The starting design was a 67-residue minibinder that lay against a mostly helical surface of the 23S rRNA (guanosine(2251)-2'-O)-methyltransferase RlmB from Enterobacterales. All structures and binding effects described here were computed, and none was measured experimentally.

Target sequence: MKELIYGINPIKNLLYFSYKRFIKVFIYKNRNDLKINKIINNFKKKKIPIEFCNKKFFNKNFNSLVHQGIVAEIYKLKKYSEKDICNILKYFKNPIILVFDNITDPRNLGACIRSAYAAGVNIIIIPKKKTAKLNVLVKKTSCGACDNIPIIKVVNLFNILIFLKKININIIGTVCNYNNIFYKNNFNIPLVLIFGSENKGLKKKTKKICDKLISIPLFSNIKSLNVSVAVGIILFEIIRQRFF

Starting binder sequence: MPDIEVRLLSSYRKNGFIFFRMRIEYEGKTYRMLLAFFDNEAARAMSADELEQIMAAYFLAKDVHER

Predicted structure:
Amino acid sequence: MKELIYGINPIKNLLYFSYKRFIKVFIYKNRNDLKINKIINNFKKKKIPIEFCNKKFFNKNFNSLVHQGIVAEIYKLKKYSEKDICNILKYFKNPIILVFDNITDPRNLGACIRSAYAAGVNIIIIPKKKTAKLNVLVKKTSCGACDNIPIIKVVNLFNILIFLKKININIIGTVCNYNNIFYKNNFNIPLVLIFGSENKGLKKKTKKICDKLISIPLFSNIKSLNVSVAVGIILFEIIRQRFF
Amino acid sequence: MPDIEVRLLSSYRKNGFIFFRMRIEYEGKTYRMLLAFFDNEAARAMSADELEQIMAAYFLAKDVHER
């Protein structure tokens, strides 16, 4: 399946992170500046077909786009849904699933996704509502990682957690200032880690469904960590326990 | 904030992992520790500042006798 991407910065970013997604690129033939020439050279290096087109072609085919004289056809990434969870999980004996409940800052979401990919997380689950959109800013902040991990948007997070519990995946919630310190827990098991909102943490309802609640001890006048740092800490400990 | 300094010294790749070698100065003592992630483009894109924040928080959270 194919889709269009347009504009200099989106195309430059995709060329850097995922050049194999490009099918071909259309470039306005009268545009001859430093920015477009660098992109042309990169497309040539990657052997991506370039079609130089006149204004009439762009007006006829791309009139509704803010294209800046450049449009590309790309392969559409597979979108994963709730029904794909079991198919993905059957390939992993000890899966790591992350849930980000109510992360609304795209920079935080992007950094969390980047850390998840760096740590070998198998599935990311986010609610359809009250979360940052998976837009170009999230893709940039994740350094392309959001295209390399299954990210599943769910209608009812609570129902998905109940389902995962039924198939023997341990539900582990993260909270602040709690007596169960994260490194005292065994993470060499099938698990879901749940991180709550930037401001309010986990919902009371979500805490009750968790098999365990864990915390990162904080010192002195530090009330909470940035969520992306918290994700990095716990994922590093999981890797340490599983492989070292 | 606790009086801790963390500095990324170097990184290296081994057995499908990237290791970040960290120096920690805490309470007049020097410690050396490693952070490890899978060796992929996301791990290589993590900044020194991010890695130092992760190690500082991890070190302060763990008992120092375990290193």
């Amino acid at each position: 399946m194919k889709e269009l991407i347009y504009g200099i910065n989106p195309i430059k970013n995709l060329l850097y992170f995922s050049y194999k997604r490009f099918i071909k690129v259309f470039i306005y033939k009268n545009r001859n500046d430093l920015k477009i020439n660098k992109i042309i050279n990169n497309f040539k290096k990657k052997k991506i077909p370039i079609e130089f087109c006149n204004k009439k072609f762009f007006n006829k085919n791309f009139n509704s786009l803010v294209h800046q004289g450049i449009v590309a056809e790309i392969y559409k990434l597979k979108k994963y849904s709730e029904k794909d969870i079991c198919n993905i999980l059957k390939y992993f004996k000890n899966p790591i699933i992350l849930v980000f409940d109510n992360i609304t800052d795209p920079r935080n979401l992007g950094a969390c996704i980047r850390s998840a990919y760096a740590a070998g997380v198998n599935i990311i689950i986010i609610p359809k509502k009250k979360t940052a959109k998976l837009n170009v800013l999230v893709k940039k902040t994740s350094c392309g990682a959001c295209d390399n991990i299954p990210i599943i948007k769910v209608v009812n997070l609570f129902n998905i957690l109940i389902f995962l519990k039924k198939i023997n995946i341990n539900i582990i919630g993260t909270v602040c200032n709690y007596n169960n310190i994260f490194y005292k827990n065994n993470f060499n098991i099938p698990l879901v880690l749940i991180f709550g909102s930037e401001n309010k943490g986990l919902k009371k309802k979500t805490k009750k469904i968790c098999d365990k609640l864990i915390s990162i001890p904080l010192f002195s006048n530090i009330k909470s960590l940035n969520v992306s740092v918290a994700v990095g800490i716990i994922l590093f400990e999981i890797i340490r326990q599983r492989f070292f | 904030m606790p009086d801790i300094e963390v500095r990324l010294l170097s990184s290296y790749r081994k057995n499908g992992f990237i290791f970040f070698r960290m120096r920690i100065e805490y309470e007049g003592k020097t410690y050396r520790m490693l952070l490890a992630f899978f060796d992929n483009e996301a791990a290589r894109a993590m900044s020194a500042d991010e890695l130092e924040q992760i190690m500082a928080a991890y070190f302060l959270a763990k008992d120092v006798h375990e290193r």

The binder's third strand set F37 and F38 against target A118, A119 and nearby hydrophobic residues, while its second strand reached target F243 and F244. Its first helix lay beside target Y117 and C143, and its second crossed target V229, I233 and F236. This design was the first lead, and each round mutated the current lead and was compared with it.

In round 1, incorporating I54M/A57M was predicted to reduce affinity sharply. Binder I54 had rested on target G232 and I233, with binder A57 also against I233. The variant could not be placed reliably on the target. Two methionines may have crowded the closely apposed helices, although their effects were not separated.

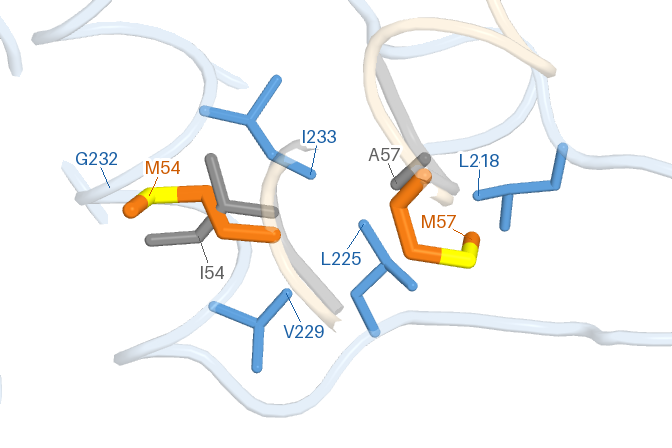
I54M/A57M near target L225, V229, G232 and I233, with old side chains in gray, new ones in orange and target residues in blue. In every panel, a dashed line is a polar contact in that particular model; the discussion ignores those that don't recur across predictions.

The A45Q variant of round 2 was computed to bind far more weakly. A45, in the binder's first helix, had touched target C143, and no dependable binding mode emerged with glutamine. The longer polar side chain may not have fitted there.

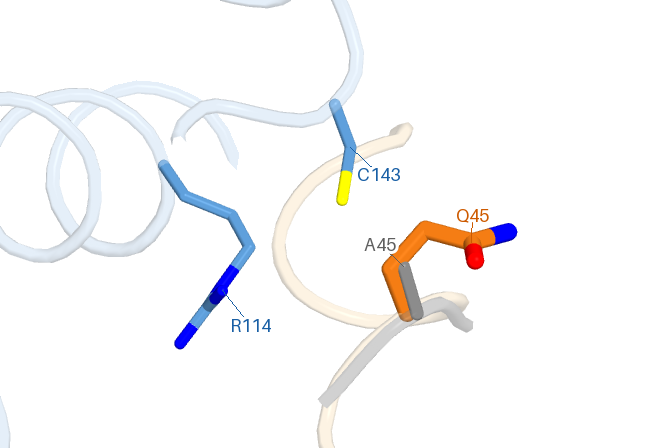
A45Q overlaid on the lead's pose, beside target R114 and C143.

Following A36M/A43L in round 3, the modelled complex was much less stable. Binder A36 had met target F244, and binder A43 had met target A118. Either enlargement could have forced the surfaces apart, but the variant's placement was too uncertain to tell.

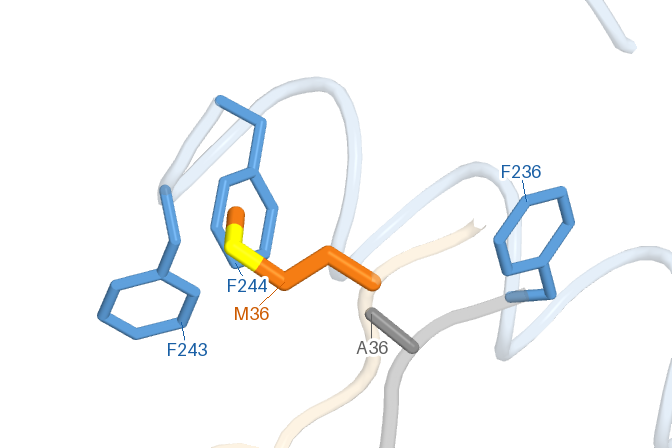
A36M superimposed on the lead's pose, with target F236, F243 and F244.

In round 4, introducing F38S/I54L was expected to lower affinity greatly. Binder F38 had formed a backbone hydrogen bond with target A118 and covered target A118, A119, G120 and F243. Serine removed the ring, while leucine shifted the branch point of a side chain that had faced target G232 and I233. No convincing complex formed, and either mutation could have been responsible.

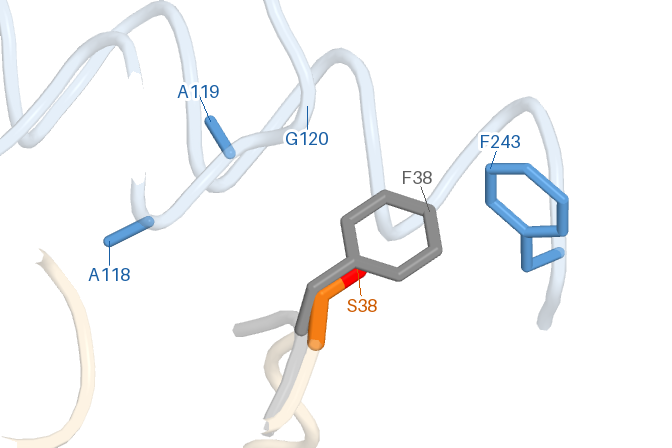
F38S laid onto the lead's pose, with target A118, A119, G120 and F243.

All told, the L35A/N40Y variant of round 5 was predicted to bind much more weakly. Binder L35 had leaned on target F236, and binder N40 had hydrogen-bonded to the backbone of target Y117. The variant's position was unresolved. Reduced hydrophobic cover and replacement of a compact amide by a bulky ring were both plausible causes.

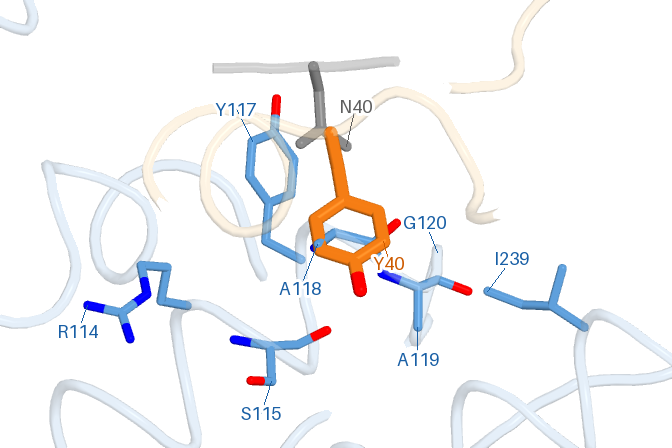
N40Y overlaid on the lead's pose, near target R114, Y117 and A118.

Following D3G in round 6, the computed complex was far less stable. Binder D3 lay in a loop with no persistent target contact, so the contacts did not explain why this variant lacked a reliable pose. The starting design remained the current lead.

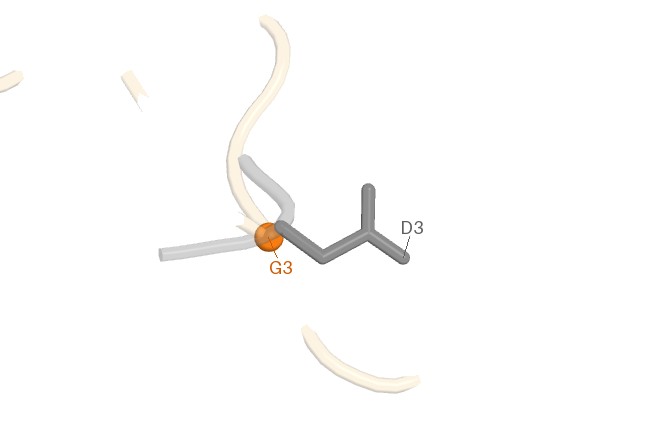
D3G superimposed on the lead's pose, with no target residue near enough to draw.

In round 7, incorporating E41V was predicted to boost affinity. Binder E41 had grazed target Y117 and N148, and valine lightly touched these as well as target F17 and C143. A small nonpolar group probably suited this partly aromatic edge better than a carboxylate. Elsewhere, binder Y58 lost its packing against target E237, and binder A61 lost its backbone hydrogen bond to target Y183. E41V was carried forward.

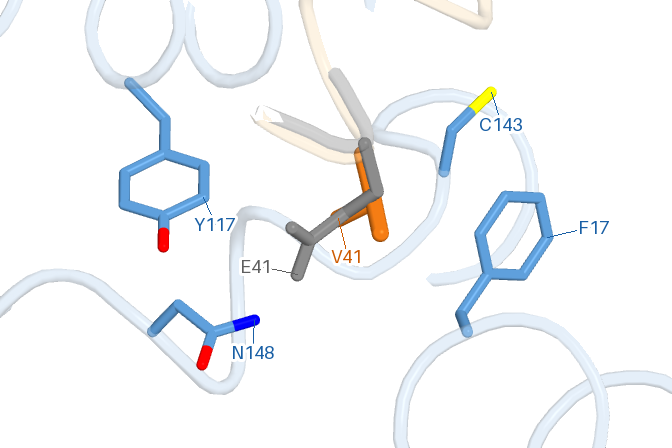
E41V among target F17, Y117, C143 and N148.

The Y58I variant of round 8 was expected to bind far more weakly. Binder Y58 had spanned target F182, I233 and F236 and hydrogen-bonded to target E237, whereas isoleucine reached only F236. Binder I54 and A57 also lost contact with target V229 and L225, respectively. Hydrophobicity alone apparently could not replace the reach and hydroxyl of tyrosine.

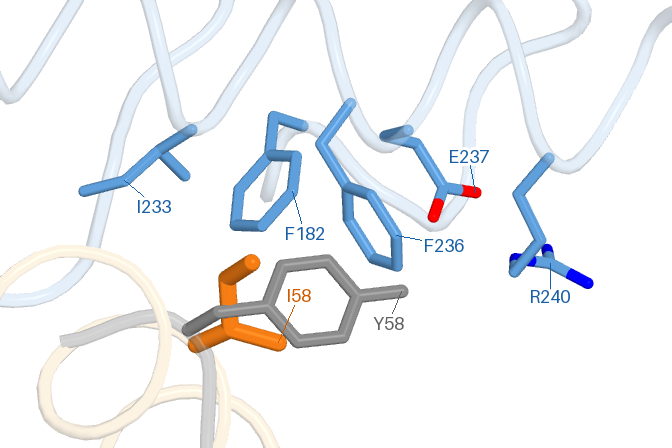
Y58I with target F182, I233, F236, E237 and R240.

Following D3G/F20W in round 9, the predicted complex was more stable. Neither binder position engaged the target consistently before or after, suggesting an indirect effect. Binder F37 gained contact with target L235, while binder A43 drew back from target A118. D3G had fared poorly alone, but in a background lacking E41V, so the gain could not be assigned to either mutation. Both entered the current lead.

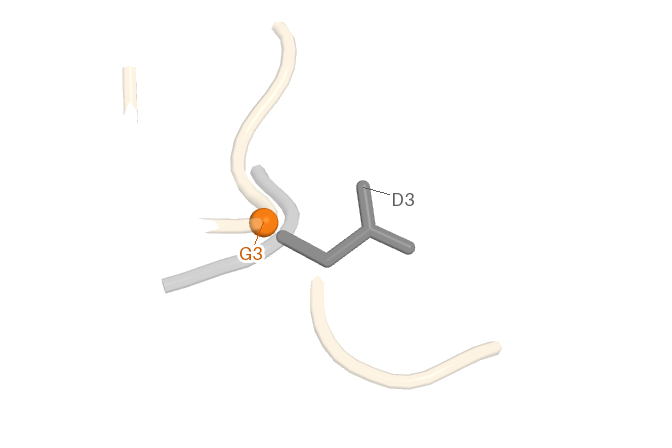
D3G, with no target residue within drawing distance.

In round 10, adding V41F/A43Q was computed to reduce affinity steeply. Binder V41 had only brushed target Y117 and C143, as binder A43 had target A118. The variant could not be positioned with confidence, perhaps because this face of the first helix had little room for larger residues.

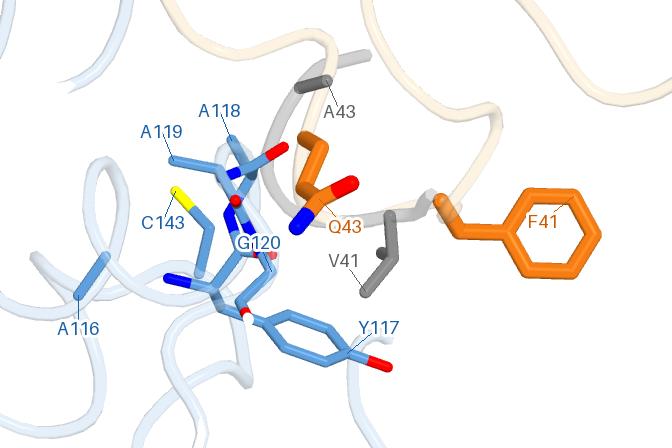
V41F/A43Q laid onto the lead's pose, near target Y117, A118 and C143.

Overall, the F17Y/Y58M variant of round 11 was modelled as binding much more weakly. At binder position 17, tyrosine kept target F243 and F244 but lost I239. Binder M58 still lay against target I233, F236 and E237, but gave up F182 and the hydrogen bond to E237. New contacts from binder W20 and I54 to target F236, and from binder V41 to target Y16, evidently did not compensate. The losses at position 58 echoed Y58I, although F17Y may also have contributed.

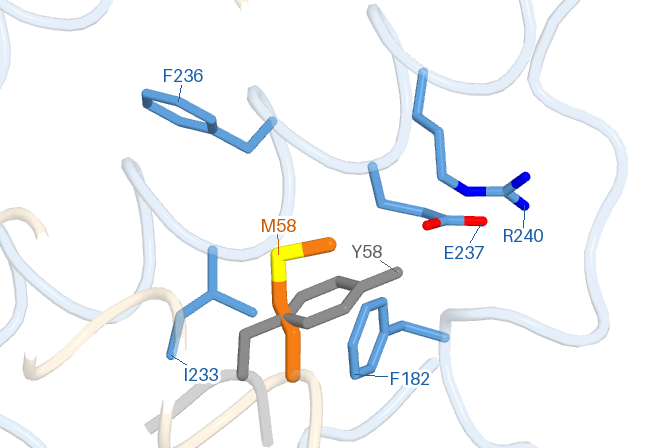
Y58M beside target F182, I233, F236, E237 and R240.

Following F17V in round 12, the complex was predicted to be far less stable. Binder F17 had nestled against target I239, F243 and F244, while valine only skimmed F244. It was probably too short to reach this hydrophobic cluster from the second strand.

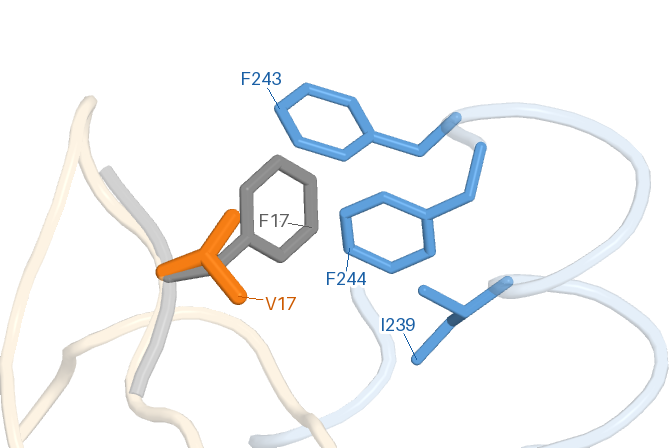
F17V opposite target I239, F243 and F244.

In round 13, incorporating A45S was expected to leave affinity essentially unchanged. Serine kept the contact with target C143, and binder A43 and M46 picked up target A118 and R114, respectively. Together with A45Q, this suggested that size mattered more than polarity here. The mutation was not retained.

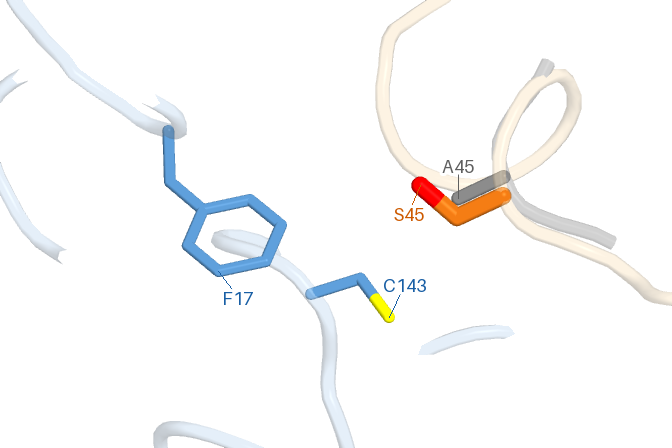
A45S next to target F17 and C143.

The M33R/A57G variant of round 14 was predicted to bind more strongly. Binder position 33 made no lasting target contact with either side chain. Glycine lightened the contact of binder position 57 with target I233, and binder A43 settled back onto target A118. These small shifts did not clearly explain the gain or identify its source. The pair was carried forward.

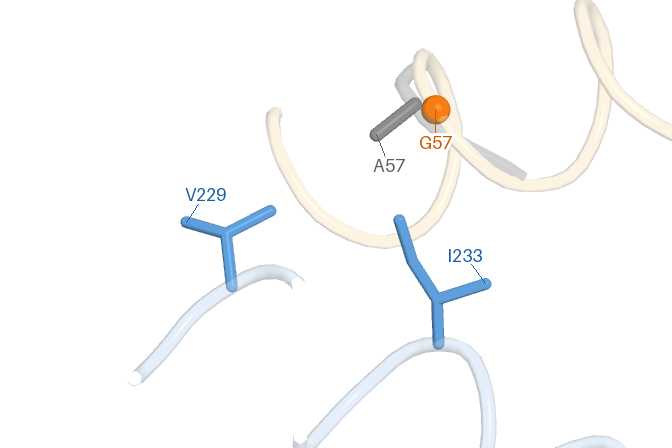
A57G facing target V229 and I233.

Following F38Y in round 15, the modelled complex was about equally stable. Tyrosine preserved the backbone hydrogen bond to target A118 and the packing against target A118, A119, G120 and F243. The added hydroxyl seemed to be tolerated without benefit, and the current lead kept F38.

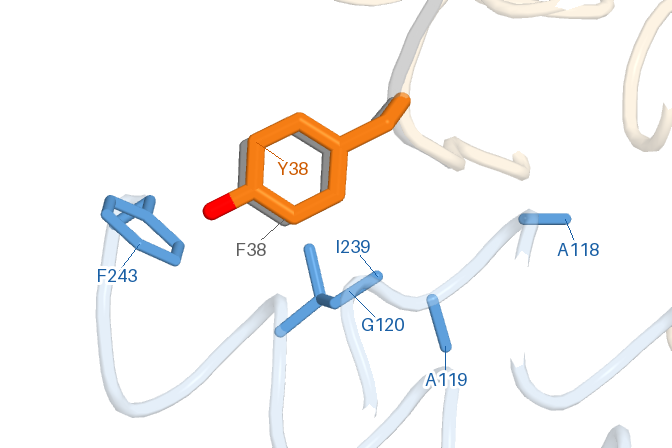
F38Y with target A118, A119, G120, I239 and F243.

In round 16, introducing F37R/F38D was predicted to reduce affinity severely. Binder F37 had sat among target A118, A119, G232, L235, F236 and I239, beside the patch covered by binder F38. No trustworthy pose was obtained, plausibly because two rings had given way to charges that would be costly to bury on a nonpolar surface.

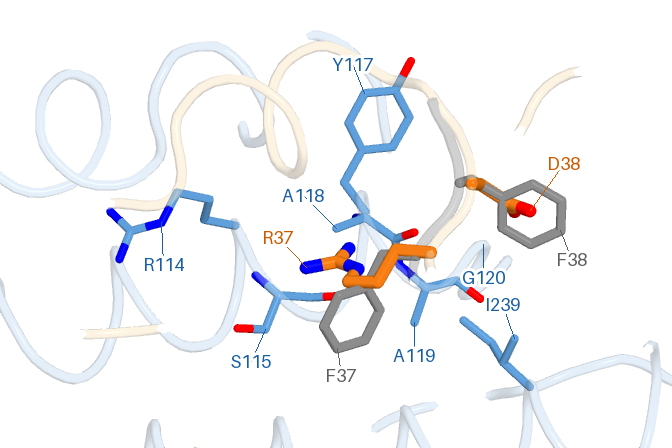
F37R/F38D overlaid on the lead's pose, near target R114, A118, A119 and I239.

The best design overall was that of round 14, which carried D3G/F20W/M33R/E41V/A57G. It was predicted to bind far better than the starting design, with a confidently modelled interface.

Final binder sequence: MPGIEVRLLSSYRKNGFIFWRMRIEYEGKTYRRLLAFFDNVAARAMSADELEQIMAGYFLAKDVHER

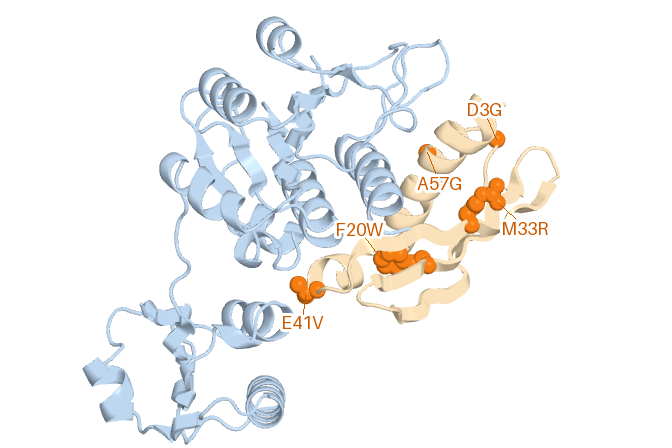
The whole final complex, with the target in pale blue, the binder in pale orange and side chains that differ from the start as orange spheres.

Against this target, the predictions favored an interface built on aromatic residues. Binder F37 occupied the hydrophobic patch around target A119, L235, F236 and I239. Phenylalanine or tyrosine at binder position 38 covered target G120 and F243 while its backbone bonded to target A118. Binder F17 reached target F243 and F244, and binder Y58 combined ring packing with hydrogen bonds to target E237 and R240. Around these, the best design kept binder L35 and I54 as nonpolar contacts, N40 bonded to the target backbone, and salt bridges from binder E50 and K62 to target R114 and E237, although none of these was tested alone.

Where the binder's helices approached the target, the predictions favored compact residues: valine at 41, alanine at 43, alanine or serine at 45 and, in combination with R33, glycine at 57. They disfavored variants that added bulk at these positions, or that replaced the interface aromatics with aliphatic, small polar or charged side chains.